The binder covers a helix and a neighbouring strand on bacterial PurS, a subunit of phosphoribosylformylglycinamidine synthase. The surface is mostly acidic, with a few hydrophobic and basic side chains among the carboxylates. The binder is a 117-residue nanobody, numbered sequentially and not by an antibody scheme. Every structure here, and every gain, loss or tie, is a computed estimate and not a measurement.

Target: MSQYRIEVRVKPRPGLLDPQGKAIHHSLNSLGWEGVNDVSVGKAIYIDIDADSADAALETVEVMCRKLLANPVTEDFEVSVIDETEQTSS

Starting design: QLQLVESGGGLVQAGGSLRLSCTASGSAYAMGWFRQGPGKEREFVAVIYVEGKSIYYVDSVKGRFTISRDNAKNTLYLQMNSLKSEDTAVYYCAATTKKGMFDYDYWGKGTRVTVSS

Structure prediction before any mutation:
């Protein structure tokens, strides 16, 4: 059993409403970066989870994404294991 | 290239049962069932992770549907019990070899399930 640190990147699907991205895009153009054609904003979620393996941790977090962390209509997700800490015995 | 072939769809009365099968041409990281009802978007139904043996269901089918896999035959099953009219949909077998991704890479053509009252 080890502790795994999982990174979840949740992003809006292309073409869907993204008010924060639209605001940033407008501001960048106003500040002189007029070559910026689009901006989209996602979120990163970090989860520390105990699991028997990296695959088990990944599987569990993928399901969390489908049930809670991402809207399956409007968002995509990508999940990766970014760290592992083995459980120590005394 | 992973190829997926579904079978087992049909017409059944409410409260009845059906068993769907999906034969795969090779191994995958995850295999699952998705469905698309009339006028609805495709939704996740159930998934099995091949090596980890983890199994997950959408809440609306929990306790009624059972996903299983015969590793020797590369065949995925969905046992559907206590069927309701809202279960009427085209059921798709899907698989992926990539970990952590929302989209599955391989899809069957689907098998139609109709639940009548």
């Amino acid at each position: 059993m080890s502790q795994y640190r999982i990174e979840v990147r949740v992003k809006p699907r292309p073409g869907l409403l993204d008010p924060q991205g639209k605001a940033i895009h407008h501001s960048l153009n106003s500040l002189g970066w007029e070559g910026v054609n689009d901006v989209s904003v996602g979120k990163a979620i970090y989860i520390d989870i105990d699991a028997d393996s990296a695959d088990a941790a990944l599987e569990t977090v993928e399901v969390m994404c489908r049930k809670l962390l991402a809207n399956p209509v409007t968002e995509d997700f990508e999940v990766s294991v970014i760290d592992e800490t083995e459980q120590t015995s005394s | 290239q992973l190829q997926l072939v579904e079978s087992g769809g049909g017409l059944v009365q409410a409260g009845g049962s059906l068993r769907l099968s999906c034969t795969a041409s090779g191994s995958a990281y995850a295999m699952g069932w998705f469905r698309q009802g009339p006028g609805k978007e495709r939704e996740f139904v159930a998934v099995i992770y091949v090596e980890g043996k983890s199994i997950y269901y959408v809440d609306s089918v929990k306790g009624r549907f059972t996903i299983s896999r015969d590793n020797a035959k590369n065949t995925l099953y969905l046992q559907m019990n206590s069927l309701k009219s809202e279960d009427t949909a085209v059921y798709y077998c899907a698989a992926t070899t990539k970990k952590g991704m929302f989209d599955y890479d391989y899809w069957g053509k689907g098998t139609r399930v109709t639940v009548s009252s």

On the target, the helix presents D55, L58, E59, T60, E62, V63, R66 and K67, the strand contributes E75 to V79, and R13 and P72 lie in loops. The starting design is the current lead until a variant outranks it.

The first design makes the change M101G in the binder's CDR3, where the methionine rests against target E78. Carrying M101G, the nanobody is predicted to be a weaker binder than the current lead. It has no reliable pose; glycine probably gives up the packing and loosens the loop.

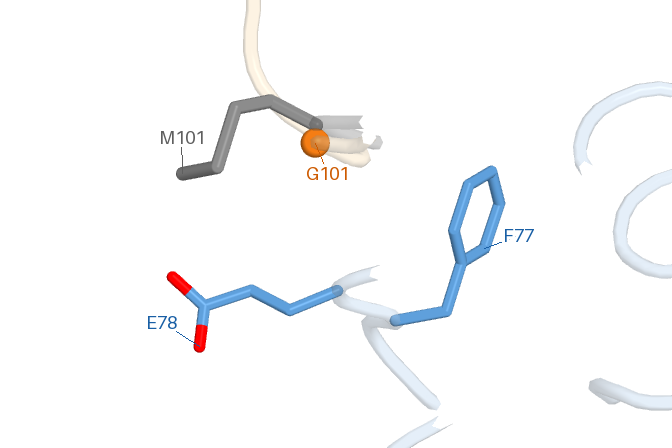
M101G beside target F77 and E78, with the old side chain in gray, the new residue in orange and the target in blue. Each close-up shows one of several predicted models, with close polar atoms joined by dashes; a bond that most other predictions lack is treated as absent in the text.

K99M replaces a CDR3 lysine that forms a salt bridge with target D55 and lies against L58. With K99M, the modelled association seems to deteriorate. The new contacts are uncertain, but methionine cannot make the salt bridge, which may account for the loss.

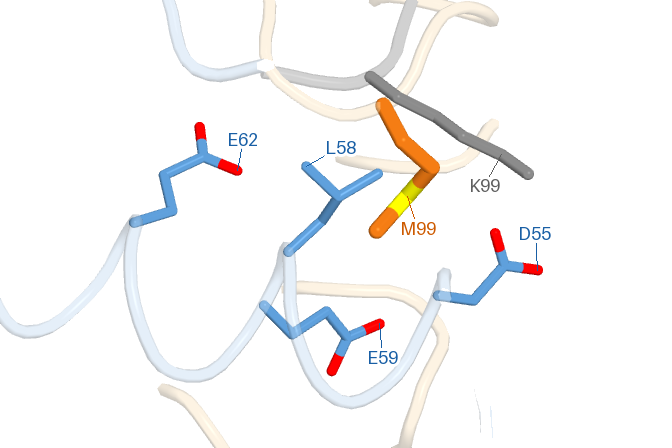
K99M with target D55, L58, E59 and E62.

K99R puts arginine in place of the same lysine, next to target D55 and L58. With the current lead as the baseline, it lowers predicted affinity. No dependable pose emerges. Positive charge alone is apparently not enough, and the broader guanidinium group may fit less well than lysine's amine.

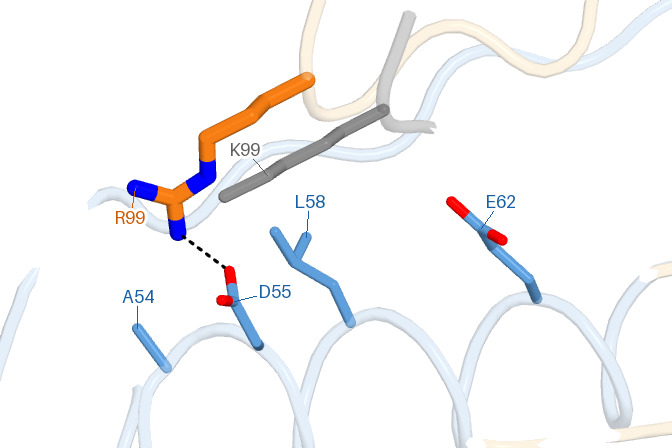
K99R with target A54, D55, L58 and E62.

S54K changes a CDR2 serine that hydrogen bonds to target E59. My guess from the prediction is that it weakens binding. The variant cannot be placed with confidence. Although lysine complements the glutamate in charge, it may be too long for this spot.

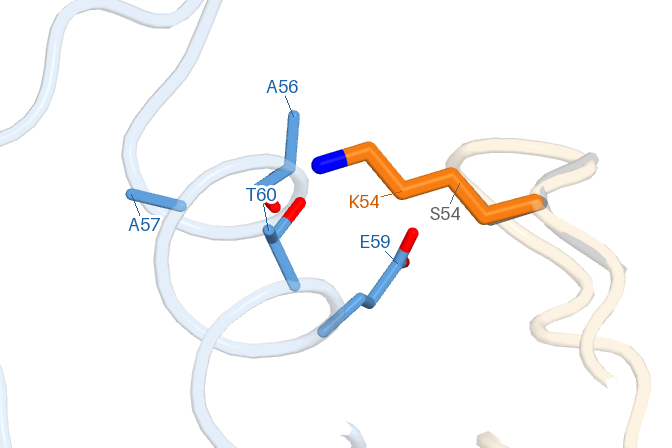
S54K laid onto the earlier design's pose, near target A56, E59 and T60.

The next design pairs M101G with F102Y. Binder M101 touches target E78, while F102 sits against R13, D76 and F77 and hydrogen bonds through its backbone to R66 and F77. The variant's computed affinity decreases. Its pose is unresolved, and since M101G loses on its own, the tyrosine need not be at fault.

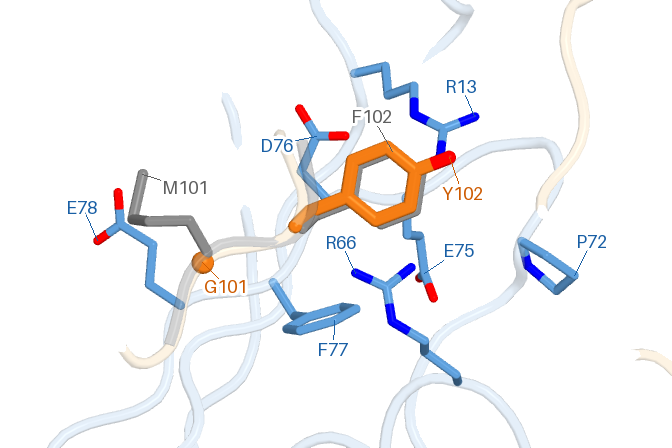
M101G and F102Y among target R13, R66, D76, F77 and E78.

Y29H alters a CDR1 tyrosine that lies across target E59 and E62 and hydrogen bonds to E62. Carrying Y29H, the nanobody is expected to bind more weakly than the current lead. The model offers no trustworthy contacts; the smaller ring plausibly covers less helix and falls short of E62.

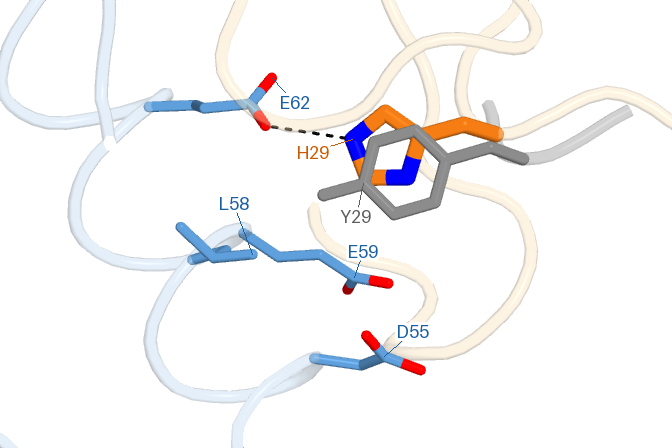
Y29H with target D55, L58, E59 and E62.

F102K swaps the ring that meets target R13, D76 and F77 for a flexible, positively charged chain. With F102K, the predicted association seems to worsen. There is no firm pose, so the contacts do not explain the result.

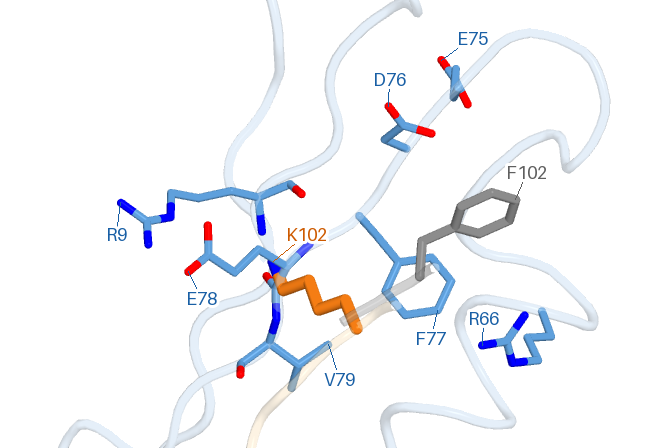
F102K laid onto the earlier design's pose, near target R66, E75, D76 and F77.

G52H adds a side chain to a CDR2 glycine that only grazes target E59. Against the current lead, it keeps predicted affinity near baseline. The pose is uncertain, leaving no evidence that histidine finds a partner, and the starting design remains the current lead.

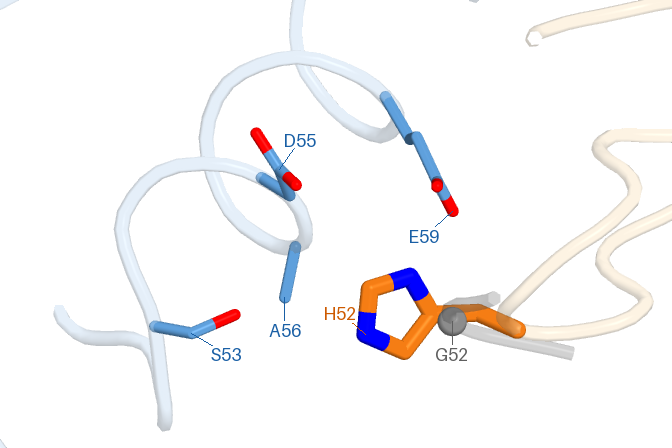
G52H with target S53, D55, A56 and E59.

Y29W and Y104L come together. Binder Y29 contacts target E59 and E62, whereas Y104, in CDR3, just brushes R66. My reading of the prediction is that the pair strengthens binding, and this design becomes the current lead. W29 keeps the hydrogen bond to E62 and extends its packing to D55 and L58, while L104 stays marginal. Elsewhere, binder Y49 gains a hydrogen bond to target R66, binder E51 gains packing and a backbone hydrogen bond with target E59, and binder F44 leaves R66. The indole's wider coverage is a likely contributor, but neither change is tested alone.

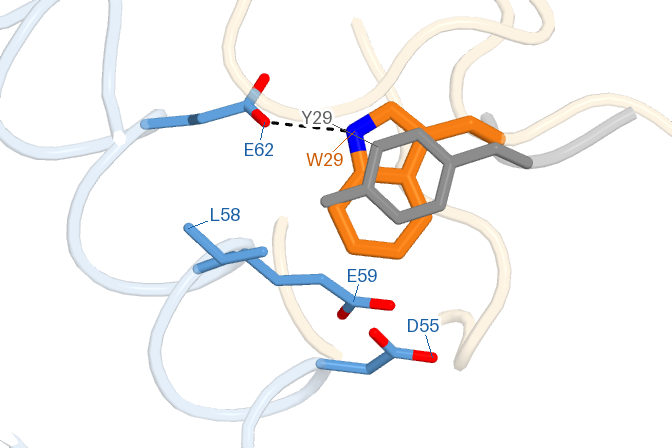
Y29W with target D55, L58, E59 and E62.

S54R replaces the serine that now both touches and hydrogen bonds to target E59. The variant's predicted affinity decreases sharply. No credible pose remains. As with lysine, a long cationic chain seems a poor substitute for a small hydroxyl close to the helix.

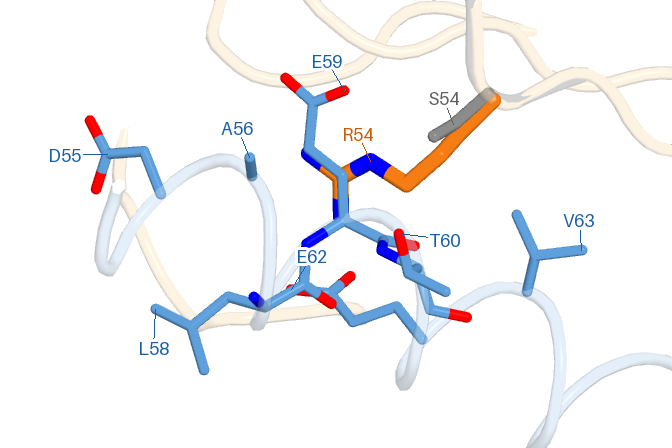
S54R laid onto the earlier design's pose, near target A56, E59, T60 and V63.

F102Y, now alone, adds a hydroxyl to the ring lying against target R13, P72, D76 and F77. Carrying it, the nanobody is predicted to bind much like the current lead, which stays. Y102 keeps the backbone bonds and hydrogen bonds to R13, but no longer packs against P72 or D76. The gain and losses may cancel.

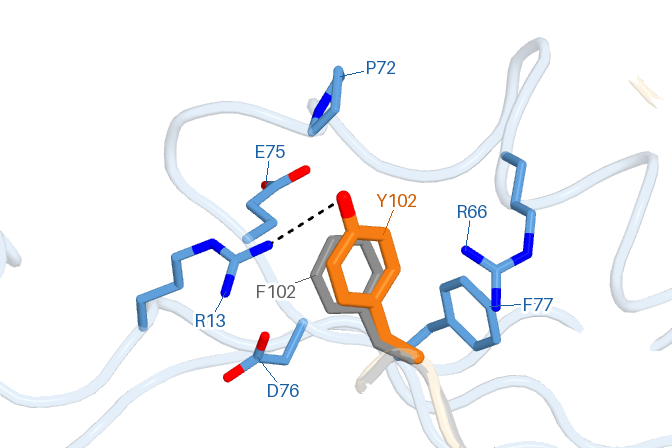
F102Y with target R13, R66, P72, D76 and F77.

I55M changes a binder residue with only a glancing contact to target V63. With I55M, the modelled association seems to hold, and the change is not kept. Methionine is just as peripheral, which probably explains the tie, although binder S54 loses its hydrogen bond to target E59.

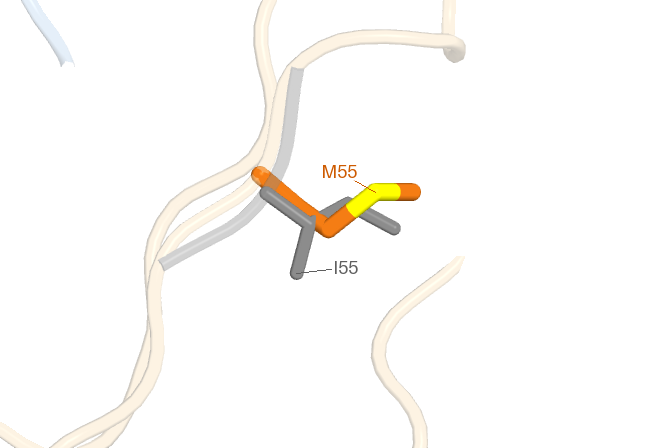
I55M, with no target residue close enough to be drawn.

The next design combines Y49R with F102Y. Binder Y49 rests on target E59, E62 and V63 and hydrogen bonds to E62 and R66; F102 meets R13, P72, D76 and F77. Relative to the current lead, the pair greatly lowers predicted affinity. The pose is unreliable. Because F102Y alone is neutral, suspicion falls on Y49R, which removes a ring from the helix and may bring positive charge near target R66.

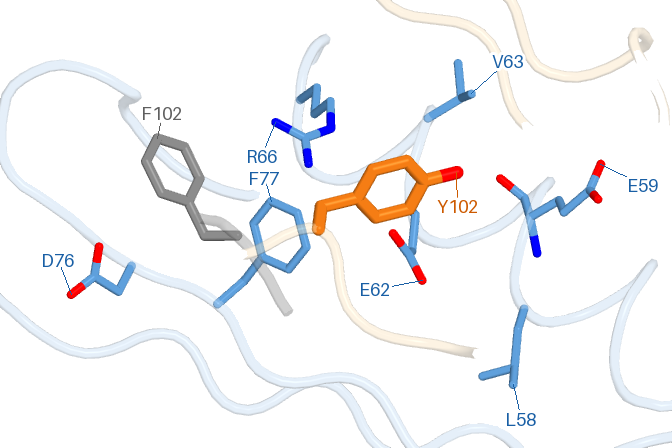
F102Y in the double variant, laid onto the earlier design's pose, with target E62, R66, D76 and F77.

F102R puts arginine where the phenyl ring touches target R13, P72, D76 and F77. My guess from the modelling is that it strengthens binding, and it joins the current lead. R102 retains the backbone bonds and most of the packing, forms a salt bridge with D76, and hydrogen bonds to the backbone of P72 and E75. These additions seem to outweigh like charges meeting, R102 near target R13 and binder E51 near target D55. Guanidinium can donate hydrogen bonds over a wider span than lysine's amine, which may distinguish it from F102K, though that change was made in a different background.

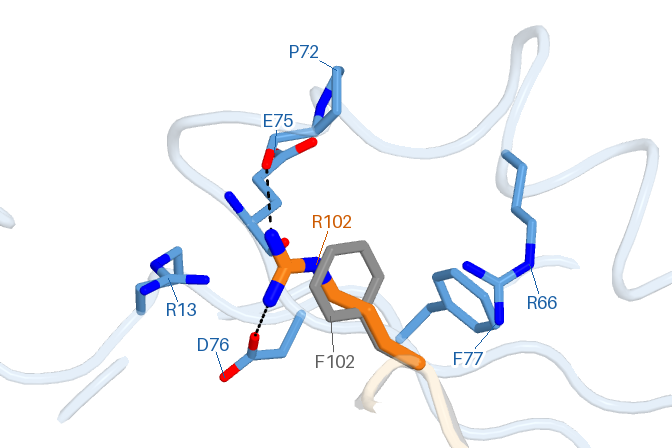
F102R with target R13, P72, E75, D76 and F77.

G100W changes a CDR3 glycine whose backbone hydrogen bonds to target E62 and to the backbone of V79. The variant's computed affinity drops steeply. It finds no convincing pose. The glycine lies between helix and strand, where there is probably no room for an indole.

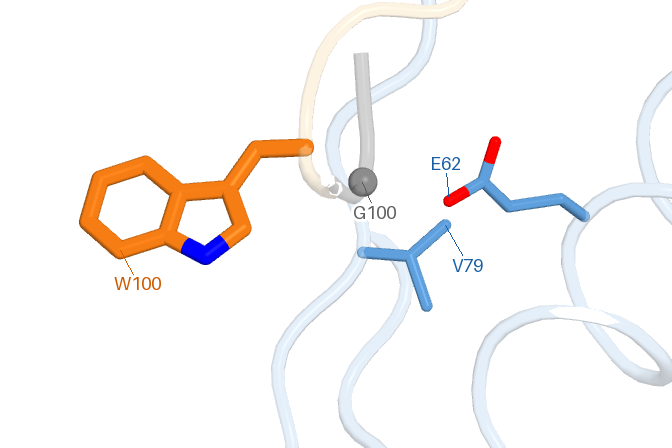
G100W laid onto the earlier design's pose, with target E62 and V79.

E51S replaces a CDR2 glutamate that touches target E59 and bonds to it through the backbone, with its charge close to both D55 and E59. Carrying E51S, the nanobody is predicted to be a stronger binder, and it becomes the current lead. S51 keeps the backbone bond and adds a side-chain hydrogen bond to E59. Relief of repulsion and the new bond probably both help.

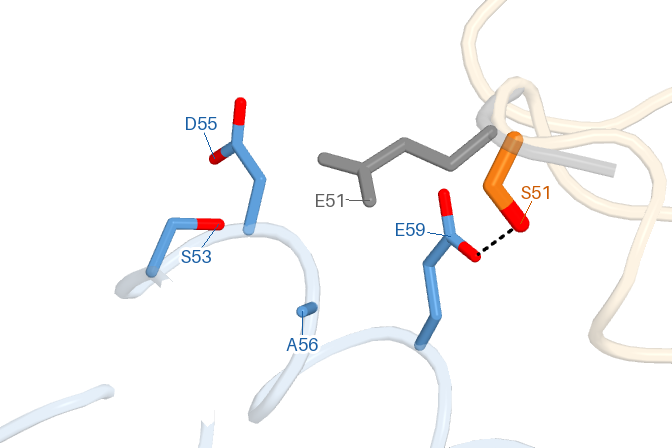
E51S with target S53, D55, A56 and E59.

W29M and D103I are made together. Binder W29 spans target D55, L58, E59 and E62, and binder D103 sits near the like-charged target D76. With both changes, the modelled association seems to deteriorate badly. No contacts can be assigned with confidence. Losing the indole may cost more than removing the repulsion returns, but the two effects are not separated.

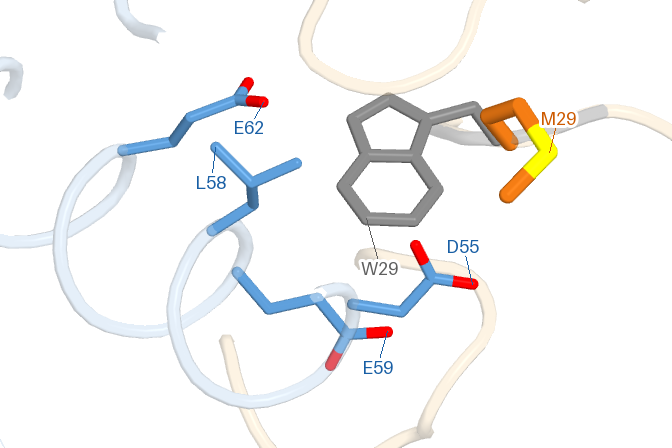
W29M laid onto the earlier design's pose, with target D55, L58, E59 and E62.

R102G removes the side chain that pairs with target D76 and reaches R13, P72, E75 and F77. With the current lead as the baseline, it leaves predicted affinity about level, and arginine stays. G102 preserves the backbone bonds to R66 and F77, and binder K99 gains packing against target D55. This suggests that the backbone does much of the work here, though the contacts do not fully explain why losing arginine costs so little.

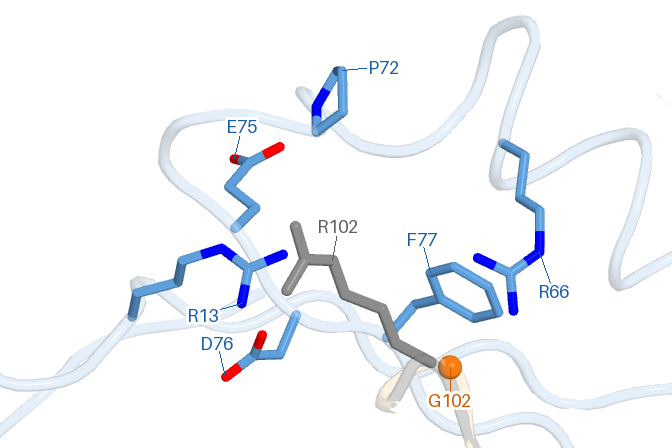
R102G with target R13, R66, D76 and F77.

Y49R is paired with R102D, changing both the tyrosine on target E59, E62, V63 and R66 and the arginine that bridges to target D76. The variant's predicted affinity decreases by a wide margin. Its pose is undetermined. Aspartate could be repelled by D76, but the other design containing Y49R falls heavily too, so the share due to R102D is unknown.

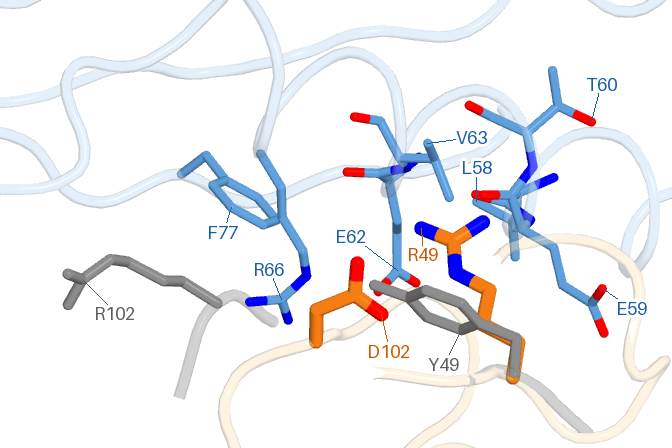
Y49R and R102D laid onto the earlier design's pose, with target E59, E62, V63, R66 and F77.

The best design of the series carries Y29W, E51S, F102R and Y104L. It ranks far above the start in predicted binding, and its interface is modelled with confidence.

Final design: QLQLVESGGGLVQAGGSLRLSCTASGSAWAMGWFRQGPGKEREFVAVIYVSGKSIYYVDSVKGRFTISRDNAKNTLYLQMNSLKSEDTAVYYCAATTKKGMRDLDYWGKGTRVTVSS

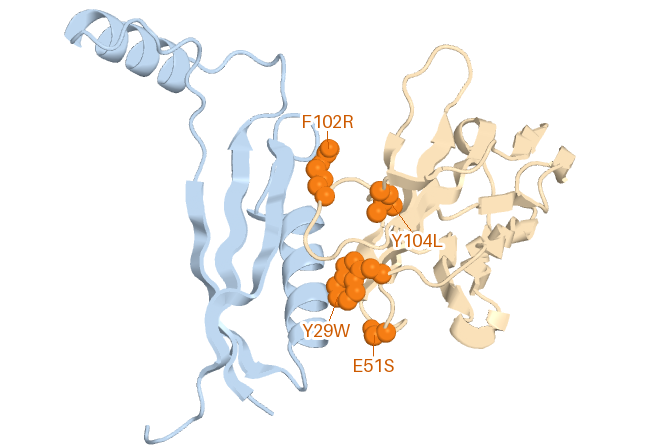
The final complex, with the target in pale blue, the binder in pale orange and the side chains that differ from the start as orange spheres.

Along the target helix, the predictions favor aromatic binder residues that can also hydrogen bond: tryptophan at 29, covering D55, L58, E59 and E62, and tyrosine at 49, linking E62 and R66. Both preferences rest partly or wholly on paired changes. Around target E59 they favor small hydroxyls, with serine at binder positions 51 and 54. Opposite target D55, lysine at 99 does better than methionine or arginine.

Along the target strand, they favor a CDR3 that bonds backbone to backbone with V79 and F77, with glycine at 100 and methionine over glycine at 101. Arginine is preferred to phenylalanine at 102, though glycine does about as well as arginine. The changes tried at 52 and 55 make little difference. The predictions disfavor bulk at 100, histidine at 29, an acid at 51, lysine at 102, and long cationic chains at 54 and probably 49. Acidic as this surface is, added positive charge appears to help only where the side chain also fits.